How can a small protein hold on to a surface where arginines and carboxylates lie interspersed with prolines, aromatic rings and an isoleucine? Nonpolar groups gain from being covered, while charged groups give up water when buried and need a partner in return. That is the problem posed by this site on an ArsR-type helix-turn-helix protein from the Terrabacteria group.

The target sequence is: MTQNAIRLETRAHLLQGLAEPSRLAILEALRRGPACVSDLVDQTGLTQPNVSNHLACLRDCGLVTSRPQGRFVYYALADPDVRILLEQIDRVLRRAGPQIDACPRYQPAAAHAAQAKR

The starting binder, a 92-residue minibinder, is: MTVRELLGLYLGHYYNIFRVLYEEAEKRGASPEDRAEFFRLFRGLMRRLAEEVESRGLDYEEAHRILQEENERIEDELFEFFERLLRRARRR

Co-folded model of the target and the binder:
Amino acid sequence: MTQNAIRLETRAHLLQGLAEPSRLAILEALRRGPACVSDLVDQTGLTQPNVSNHLACLRDCGLVTSRPQGRFVYYALADPDVRILLEQIDRVLRRAGPQIDACPRYQPAAAHAAQAKR
Amino acid sequence: MTVRELLGLYLGHYYNIFRVLYEEAEKRGASPEDRAEFFRLFRGLMRRLAEEVESRGLDYEEAHRILQEENERIEDELFEFFERLLRRARRR
């Protein structure tokens, strides 16, 4: 049985993989249960190539699994721990979210550009 | 988080899988009898998992390890049964 501590680099890579709003939208849709690509397109409003690309990245990181079922492929959260992780992120954000939203360091470039045009 | 709360989150995860597959099987023409069998499979899986986790006074880490070890098998059983239902529906 391995006693290795989880490396900080591995932890950082997981968090970097999650730091894409489109991927978070896909994960949020999958919290409700398995879905095929067309369902995820409908639920997220993303394009099919974007959904497919993000699913590949999420699968490679171990955050989703895929199962062929006839002519469709069903995607799901890889395990309940991914669901629990997302719930715990939400719990932190209920406290920290307003502070993050007010912080200039995290302002989106598009919102900054719009403000500059005024 | 307690062991019972952790178990509840796992059971809720499997319910979401079951619900989606059950609804899809219904849309694909699975008979009421076949869908009832799927429900009995689901309930049996959940009962067995809950008994394994709750019956021994396990601490959180032991319970979590069991839940993680069982996860792939439970999901595989749900999807494999769903595939059988679809095959039966196509034959009828």
């Amino acid at each position: 049985m391995t006693q290795n501590a989880i490396r900080l680099e591995t932890r950082a890579h997981l968090l970097q993989g999650l730091a894409e709003p489109s991927r978070l939208a896909i994960l949020e849709a999958l919290r409700r249960g398995p879905a095929c690509v067309s369902d995820l397109v409908d639920q997220t409003g993303l394009t099919q190539p974007n959904v497919s690309n993000h699913l590949a990245c999420l699968r490679d990181c171990g955050l989703v699994t895929s199962r062929p079922q006839g002519r469709f492929v069903y995607y799901a959260l890889a395990d309940p721990d991914v669901r629990i992780l997302l719930e715990q992120i939400d719990r932190v954000l209920r406290r920290a979210g307003p502070q993050i939203d007010a912080c200039p360091r995290y302002q989106p470039a598009a919102a900054h550009a719009a403000q500059a045009k005024r | 988080m307690t062991v019972r709360e952790l178990l509840g989150l796992y059971l809720g995860h499997y319910y979401n899988i079951f619900r989606v597959l059950y609804e899809e099987a219904e849309k694909r023409g699975a008979s009421p009898e076949d869908r009832a069998e799927f429900f009995r499979l689901f309930r049996g899986l959940m009962r067995r998992l809950a008994e394994e986790v709750e019956s021994r006074g396990l601490d959180y880490e032991e319970a979590h390890r069991i839940l993680q070890e069982e996860n792939e098998r439970i999901e595989d059983e749900l999807f494999e049964f769903f595939e059988r239902l679809l095959r039966r529906a196509r034959r009828r």

None of these binders has been made or assayed, so every structure and outcome here is a computed prediction. The binder meets the target with its first and third helices. Each variant is compared with the parent, the best design up to that point, and all changes are made in the binder.

## Valine 20

Val20, in the first helix, rests against the target loop at Gly33 and Pro34. What does V20A do?

The variant ranks worse. Alanine only grazes the loop, and binder Asn71 loses contact with target Asp79. Valine's branched side chain probably covers a nonpolar patch that a lone methyl group leaves open.

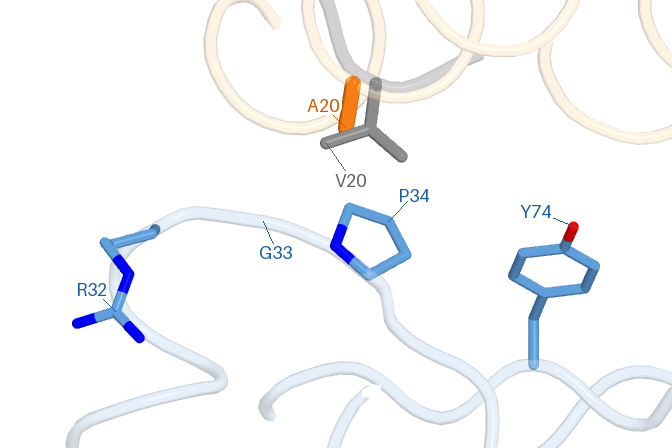
V20A beside target Arg32, Gly33, Pro34 and Tyr74, with the old side chain in gray, the new one in orange and target residues in blue. The close-ups each come from a single predicted structure, whose polar contacts are dashed; only those that persist from model to model count as bonds in the text.

## Positions 6, 19 and 83

In the first helix, Leu6 skims target Ile84 and Arg19 hydrogen-bonds to the backbone of target Arg32. Glu83, in the third, brushes target Gln69 and Gly70. How do L6V, R19H and E83I fare together?

They rank far worse. Val6 and His19 make no lasting target contact. Ile83 settles against Gln69 as binder Phe82 leaves it, while binder Asn71 and Glu75 gain contacts with target Ala78 and Arg67. Losing the long arginine's hydrogen bond is a plausible cost, but no single change can be blamed.

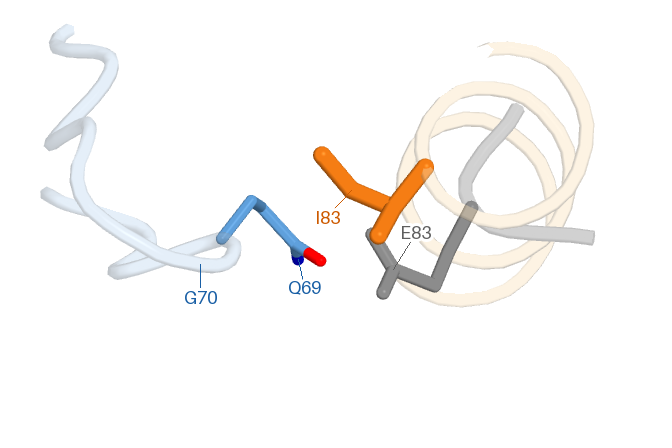
E83I with target Gln69 and Gly70.

## Phenylalanine 82

Phe82, in the third helix, leans on target Gln69. Does the more polar ring of F82H make a difference?

The ranking hardly moves, so the parent stays. His82 and the backbone of binder Phe79 both hydrogen-bond to Gln69, while binder Arg28 comes near the like charge of target Arg71. The gains and costs may simply cancel.

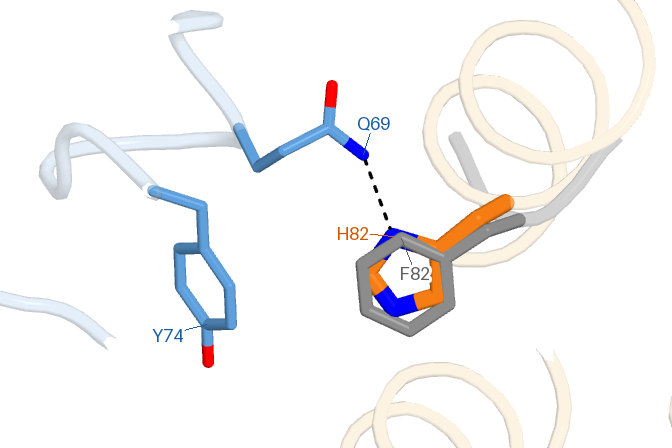
F82H with target Gln69 and Tyr74.

## Isoleucine 17

Ile17, in the first helix, lies against target Pro34. What follows from I17Q?

This variant ranks worse. The binder adopts a different pose, in which Gln17 just reaches target Val73. A proline ring offers an amide no hydrogen-bonding partner, so the hydrocarbon side chain likely helps to seat the helix.

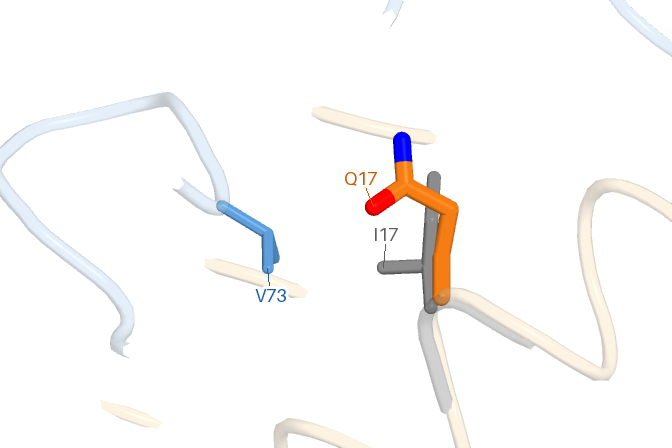
I17Q near target Val73, with the old binder laid onto the new pose.

## Asparagine 16

Asn16, in the first helix, hydrogen-bonds to the backbone of target Arg31 and touches Arg32. Does N16E, an acid beside two arginines, alter the ranking?

It ranks about the same and is not kept. Glu16 makes only glancing contact with the target's Arg31 to Pro34 stretch and Arg83, forming no salt bridge. The asparagine's hydrogen bond appears dispensable.

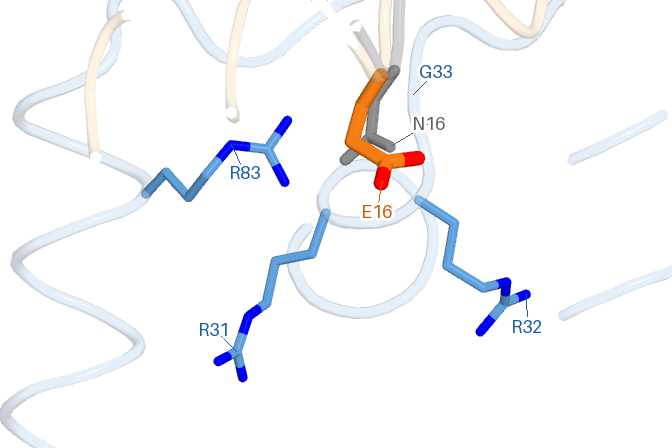
N16E with target Arg31, Arg32, Gly33 and Arg83.

## Phenylalanine 79

Phe79, in the third helix, sits among target Pro34, Arg67, Gln69 and Tyr74. How does the larger ring of F79W fare?

It ranks better and becomes the parent. Trp79 keeps close contact with Pro34, Arg67 and Tyr74, though not Gln69. The broad indole probably covers the proline, the tyrosine and the arginine's flat side more fully. The gain comes even though binder Glu75 loses its salt bridge to Arg67 and binder Asn71 leaves target Asp79.

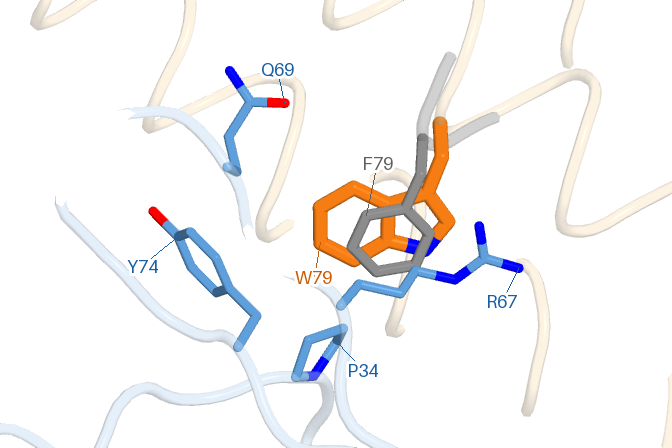
F79W with target Pro34, Arg67, Gln69 and Tyr74.

## Position 16 again

In this parent, Asn16 still bonds to the target's Arg31 backbone and touches Arg32. What is the effect of N16A?

The variant ranks better and is carried forward. Ala16 only brushes the target, while binder His13 gains a contact with target Arg83. The contacts offer little explanation, though alanine favors a helix more than asparagine does and may steady this segment.

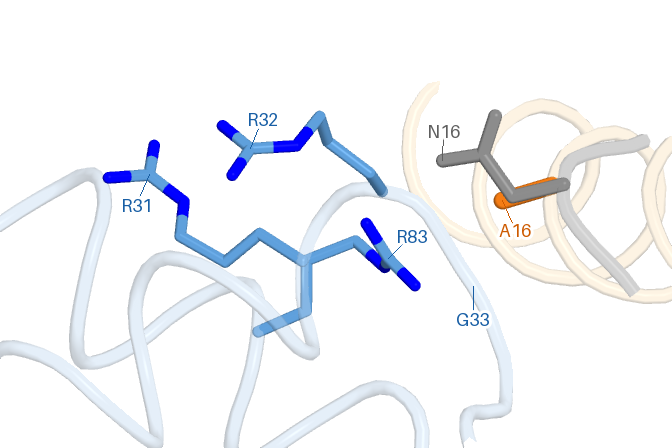
N16A with target Arg31, Arg32, Gly33 and Arg83.

## Tyrosine 10

Tyr10, in the first helix, covers target Pro80 and Ile84 and hydrogen-bonds to Asp81. Y10S keeps a hydroxyl but removes the ring. How does it rank?

It ranks worse than the parent. Ser10 has no persistent contact with the target. It is apparently too short either to shield the nonpolar patch or to reach the aspartate.

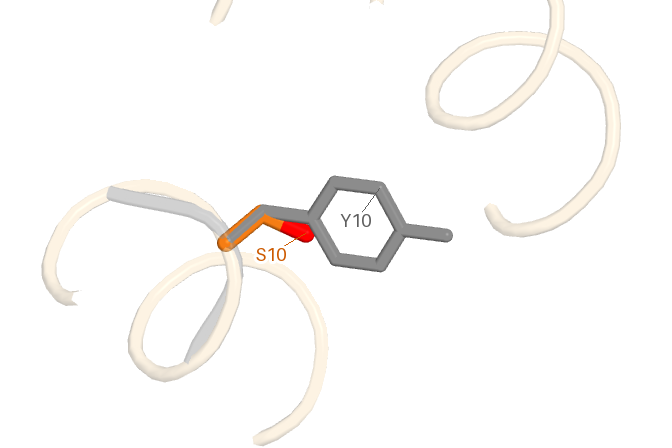
Y10S, with the old binder laid onto the new pose and no target residue near enough to be drawn.

## Positions 9, 12 and 83

In the first helix, Leu9 touches target Ile84 and Gly12 makes no regular contact. Glu83, in the third, skims target Pro68 and Gln69. What comes of combining L9S, G12R and E83S?

The combination ranks better, and all three changes enter the parent. Ser9 stays against Ile84 and hydrogen-bonds to target Glu87, Arg12 forms a salt bridge with that same glutamate, and Ser83 hydrogen-bonds to Gln69. Binder Met1 also reaches Ile84. Giving these polar target groups partners may help, as may replacing a flexible glycine within a helix, but the credit cannot be divided.

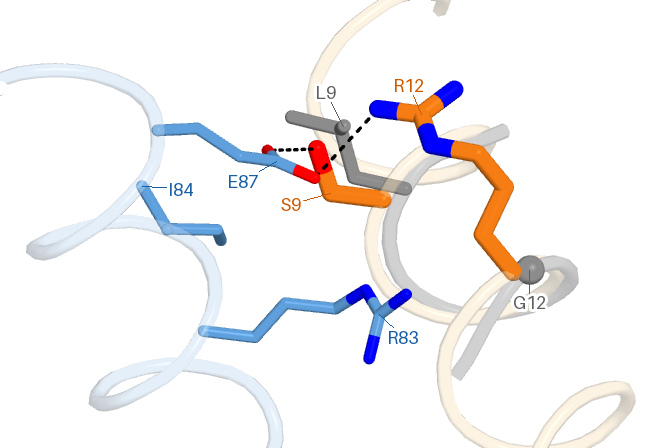
L9S and G12R with target Arg83, Ile84 and Glu87.

## Alanine 16

Ala16 lies loosely beside the target's Arg31 to Pro34 stretch and Arg83. What does the longer side chain of A16Q do?

The two designs rank about level, and alanine stays. Gln16 rests against Arg32 to no evident benefit. Small size therefore seems not to be required here, and glutamine, like alanine, is comfortable in a helix.

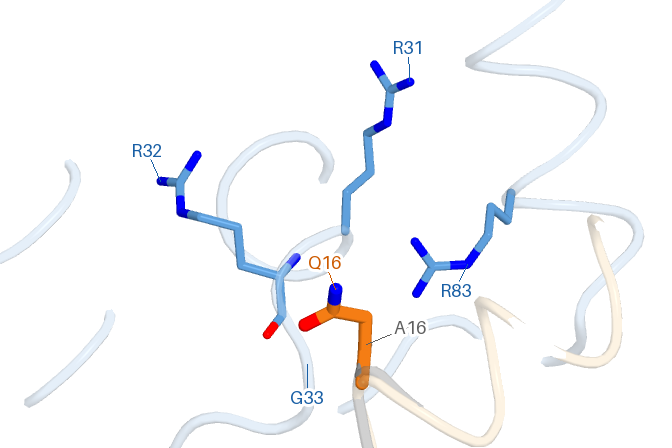
A16Q with target Arg31, Arg32, Gly33 and Arg83.

## Tryptophan 79

Trp79 lies against target Pro34, Arg67 and Tyr74. Where does W79A leave the design?

It ranks far worse. Ala79 makes only faint contact with Arg67 and Gln69, and the distant hydrogen bond from binder Ser9 to target Glu87 disappears too. With tryptophan ahead of phenylalanine and alanine well behind tryptophan, a large ring here looks like an anchor for the interface.

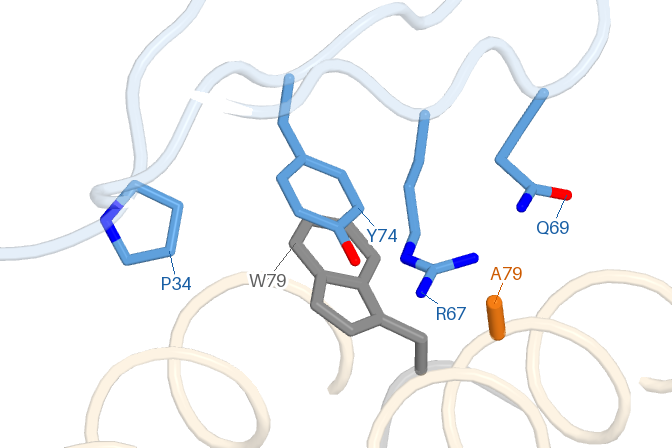
W79A with target Pro34, Arg67, Gln69 and Tyr74.

## Arginine 12

Arg12 forms a salt bridge with target Glu87. Does R12A matter?

The ranking is essentially unchanged, and the parent keeps arginine. Ala12 merely grazes target Arg83, so the salt bridge is unlikely to explain the earlier three-change gain. Ion pairs near solvent often contribute little, because water serves both partners nearly as well.

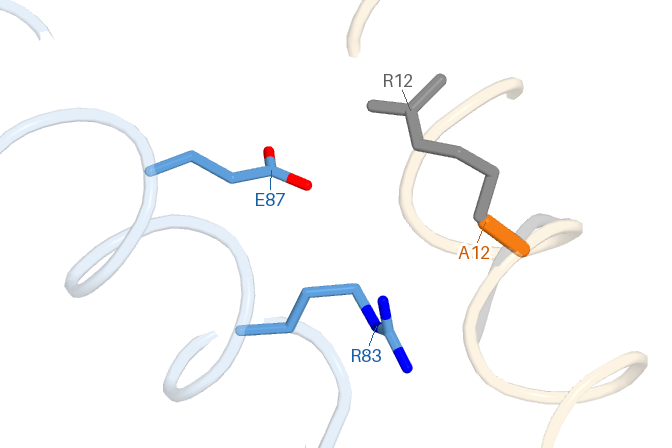
R12A with target Arg83 and Glu87.

## Glutamate 69

The binder's Glu69, in the third helix, has no stable contact with the target. What happens with E69A?

The variant ranks alongside the parent and is not adopted. Ala69 also stays clear of the target, consistent with a position that plays little part in the interface.

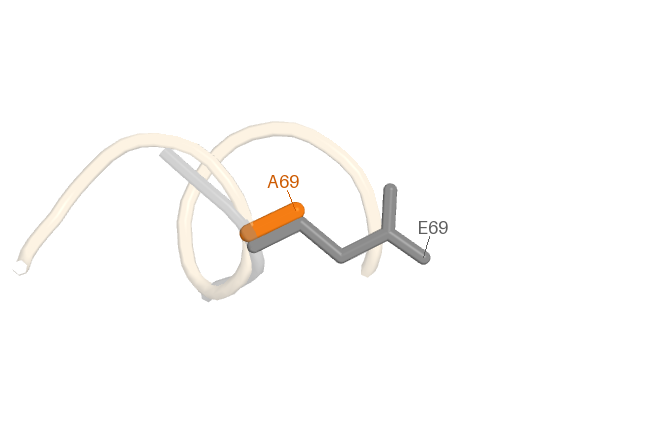
E69A, with no target residue close enough to be drawn.

## Glutamate 75

Glu75, in the third helix, now only skirts target Arg67, Ala78, Asp79 and Pro80. What is the result of E75H?

This one ranks far worse. His75 lightly touches target Thr65, Arg67, Leu77 and Ala78. Elsewhere, binder His13 gains target Leu77, but Met1 loses target Ile84, and Tyr14 and Asn71 both lose target Pro80. The light local contacts do not account for so large a drop. Removing a negative charge near Arg67, or introducing a rigid ring, may unsettle the wider fit.

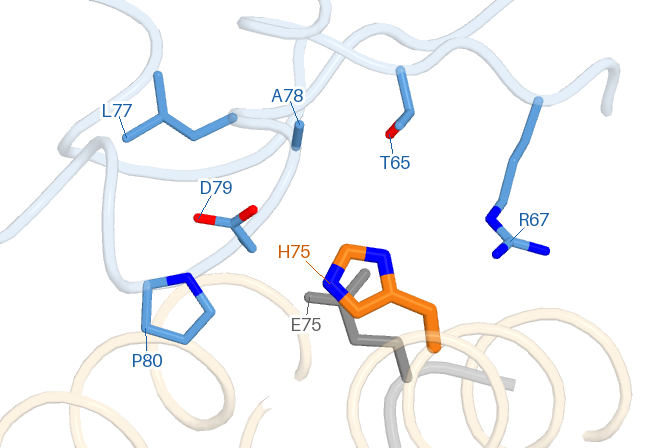
E75H with target Thr65, Arg67, Leu77, Ala78, Asp79 and Pro80.

## Asparagine 71

Asn71, in the third helix, sits against target Pro80. How does the nonpolar N71L compare?

Leucine ranks worse. It touches both Pro80 and target Asp79, but binder Tyr10 loses its contacts with target Asp81 and Ile84, and Ser9 its hydrogen bond to target Glu87. The bulkier side chain may nudge the first helix out of place, and it offers the nearby carboxylate no partner.

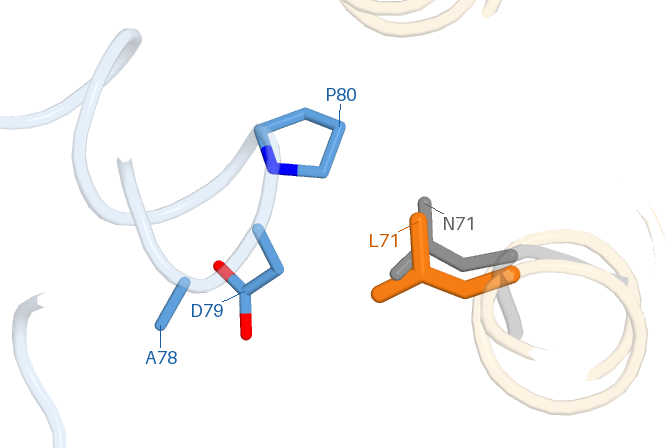
N71L with target Ala78, Asp79 and Pro80.

## Positions 24, 76 and 79

Glu24, in the first helix, brushes target Tyr74. Asp76, in the third, forms a salt bridge with target Arg67, and Trp79 covers Pro34, Arg67 and Tyr74. What do E24F, D76E and W79D do together?

The variant ranks far worse. Phe24 meets target Phe72, Glu76 loses hold of the target, and Asp79 takes over the salt bridge to Arg67 while leaving Pro34 and Tyr74 uncovered. Given the W79A result, loss of the indole is the likeliest cause, although the other changes may contribute.

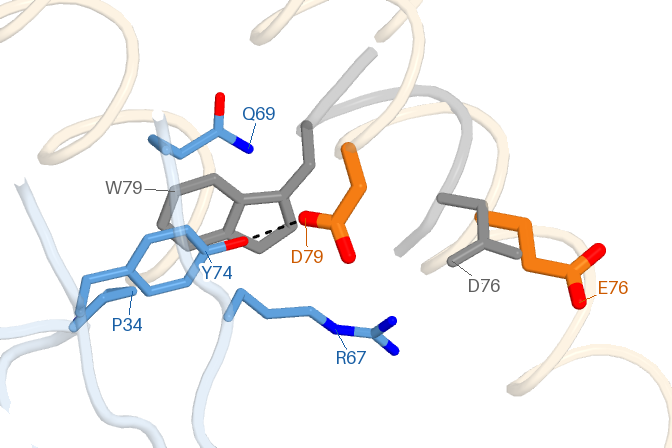
W79D and D76E with target Pro34, Arg67, Gln69 and Tyr74.

## Positions 10, 48 and 68

Tyr10 covers target Pro80 and Ile84, and both it and third-helix Gln68 hydrogen-bond to target Asp81. Arg48, in the second helix, makes no sustained target contact. How do Y10F, R48E and Q68M rank as a set?

They rank about even with the parent, which is retained. Phe10 still covers Pro80 and Ile84, Met68 lies against target Asp79 and Asp81, and Glu48 stays clear. The hydrogen bonds from positions 10 and 68 are gone, as is binder Tyr14's contact with Pro80. Taken with Y10S, this suggests that the ring matters more than the hydroxyl, though the changes could offset one another.

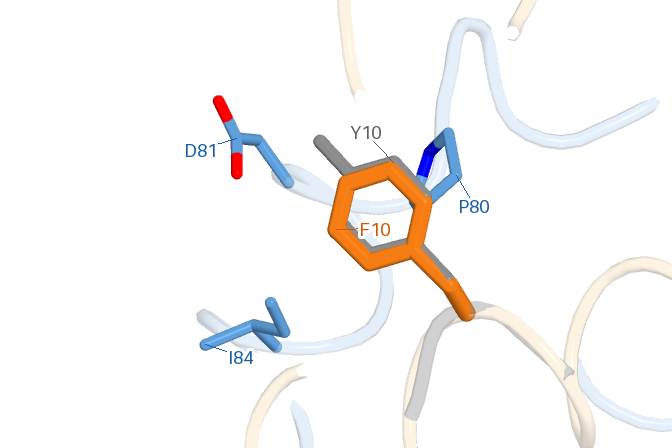
Y10F with target Pro80, Asp81 and Ile84.

## Positions 9, 16 and 20

Ser9 touches target Ile84 and hydrogen-bonds to Glu87, Ala16 skims the region around target Arg32, and Val20 rests on target Gly33 and Pro34. What follows from S9M, A16Q and V20Q?

Together they rank worse. Met9 touches Ile84 and Glu87 without the hydrogen bond, and binder Met1 loses Ile84. Gln16 lies against Arg32, and Gln20 keeps Pro34 but not Gly33. Since A16Q alone makes little difference, the cost probably arises at position 9, position 20 or both.

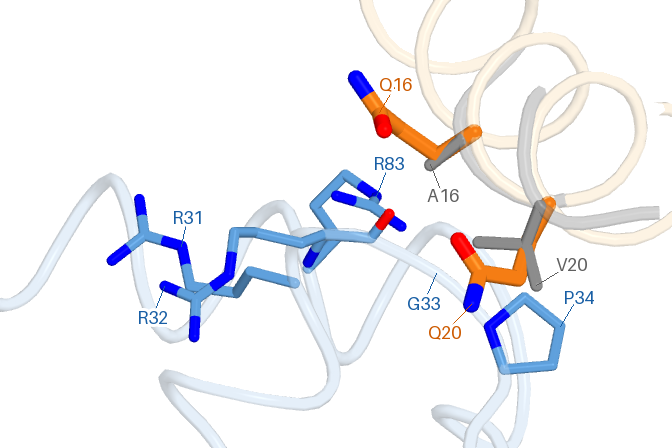
A16Q and V20Q with target Arg31, Arg32, Gly33, Pro34 and Arg83.

## What this target wants

The best design carries L9S, G12R, N16A, F79W and E83S. It ranks far better than the start, and its interface is predicted with confidence.

Its sequence is: MTVRELLGSYLRHYYAIFRVLYEEAEKRGASPEDRAEFFRLFRGLMRRLAEEVESRGLDYEEAHRILQEENERIEDELWEFFSRLLRRARRR

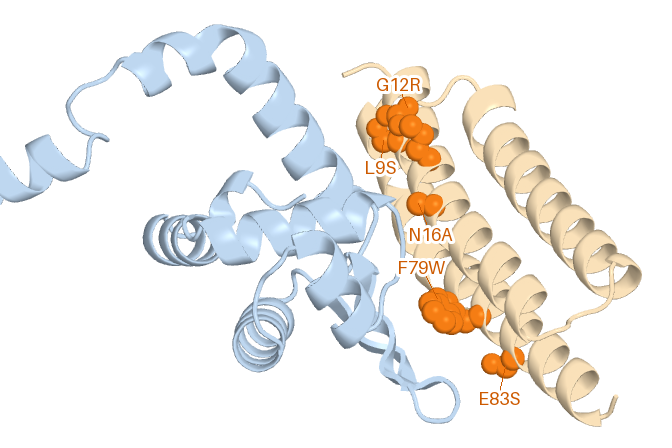
The final complex, with the target in pale blue, the binder in pale orange and side chains that differ from the start as orange spheres.

The predictions favor covering two largely nonpolar patches. Around target Pro34, they call for a large aromatic at binder position 79, with tryptophan the best tried, spanning to target Arg67 and Tyr74, and for branched hydrocarbon side chains at 17 and 20. Over target Pro80 and Ile84, they favor an aromatic ring at position 10, whose hydroxyl appears optional.

Around these patches, the predictions support keeping Asn71 and Glu75, and a helix-friendly alanine or glutamine at 16. Ser9 and Ser83, which pair with target Glu87 and Gln69, are supported only as part of a group. The same caution applies to Arg19 and Asp76, which are replaced only alongside other changes. Binder positions 12, 69 and 82 tolerate the alternatives tried.

The predictions disfavor shrinking the side chains at 10, 20 or 79, making 17 polar, and placing leucine at 71 or histidine at 75. A new salt bridge is unlikely to make up for a lost aromatic anchor.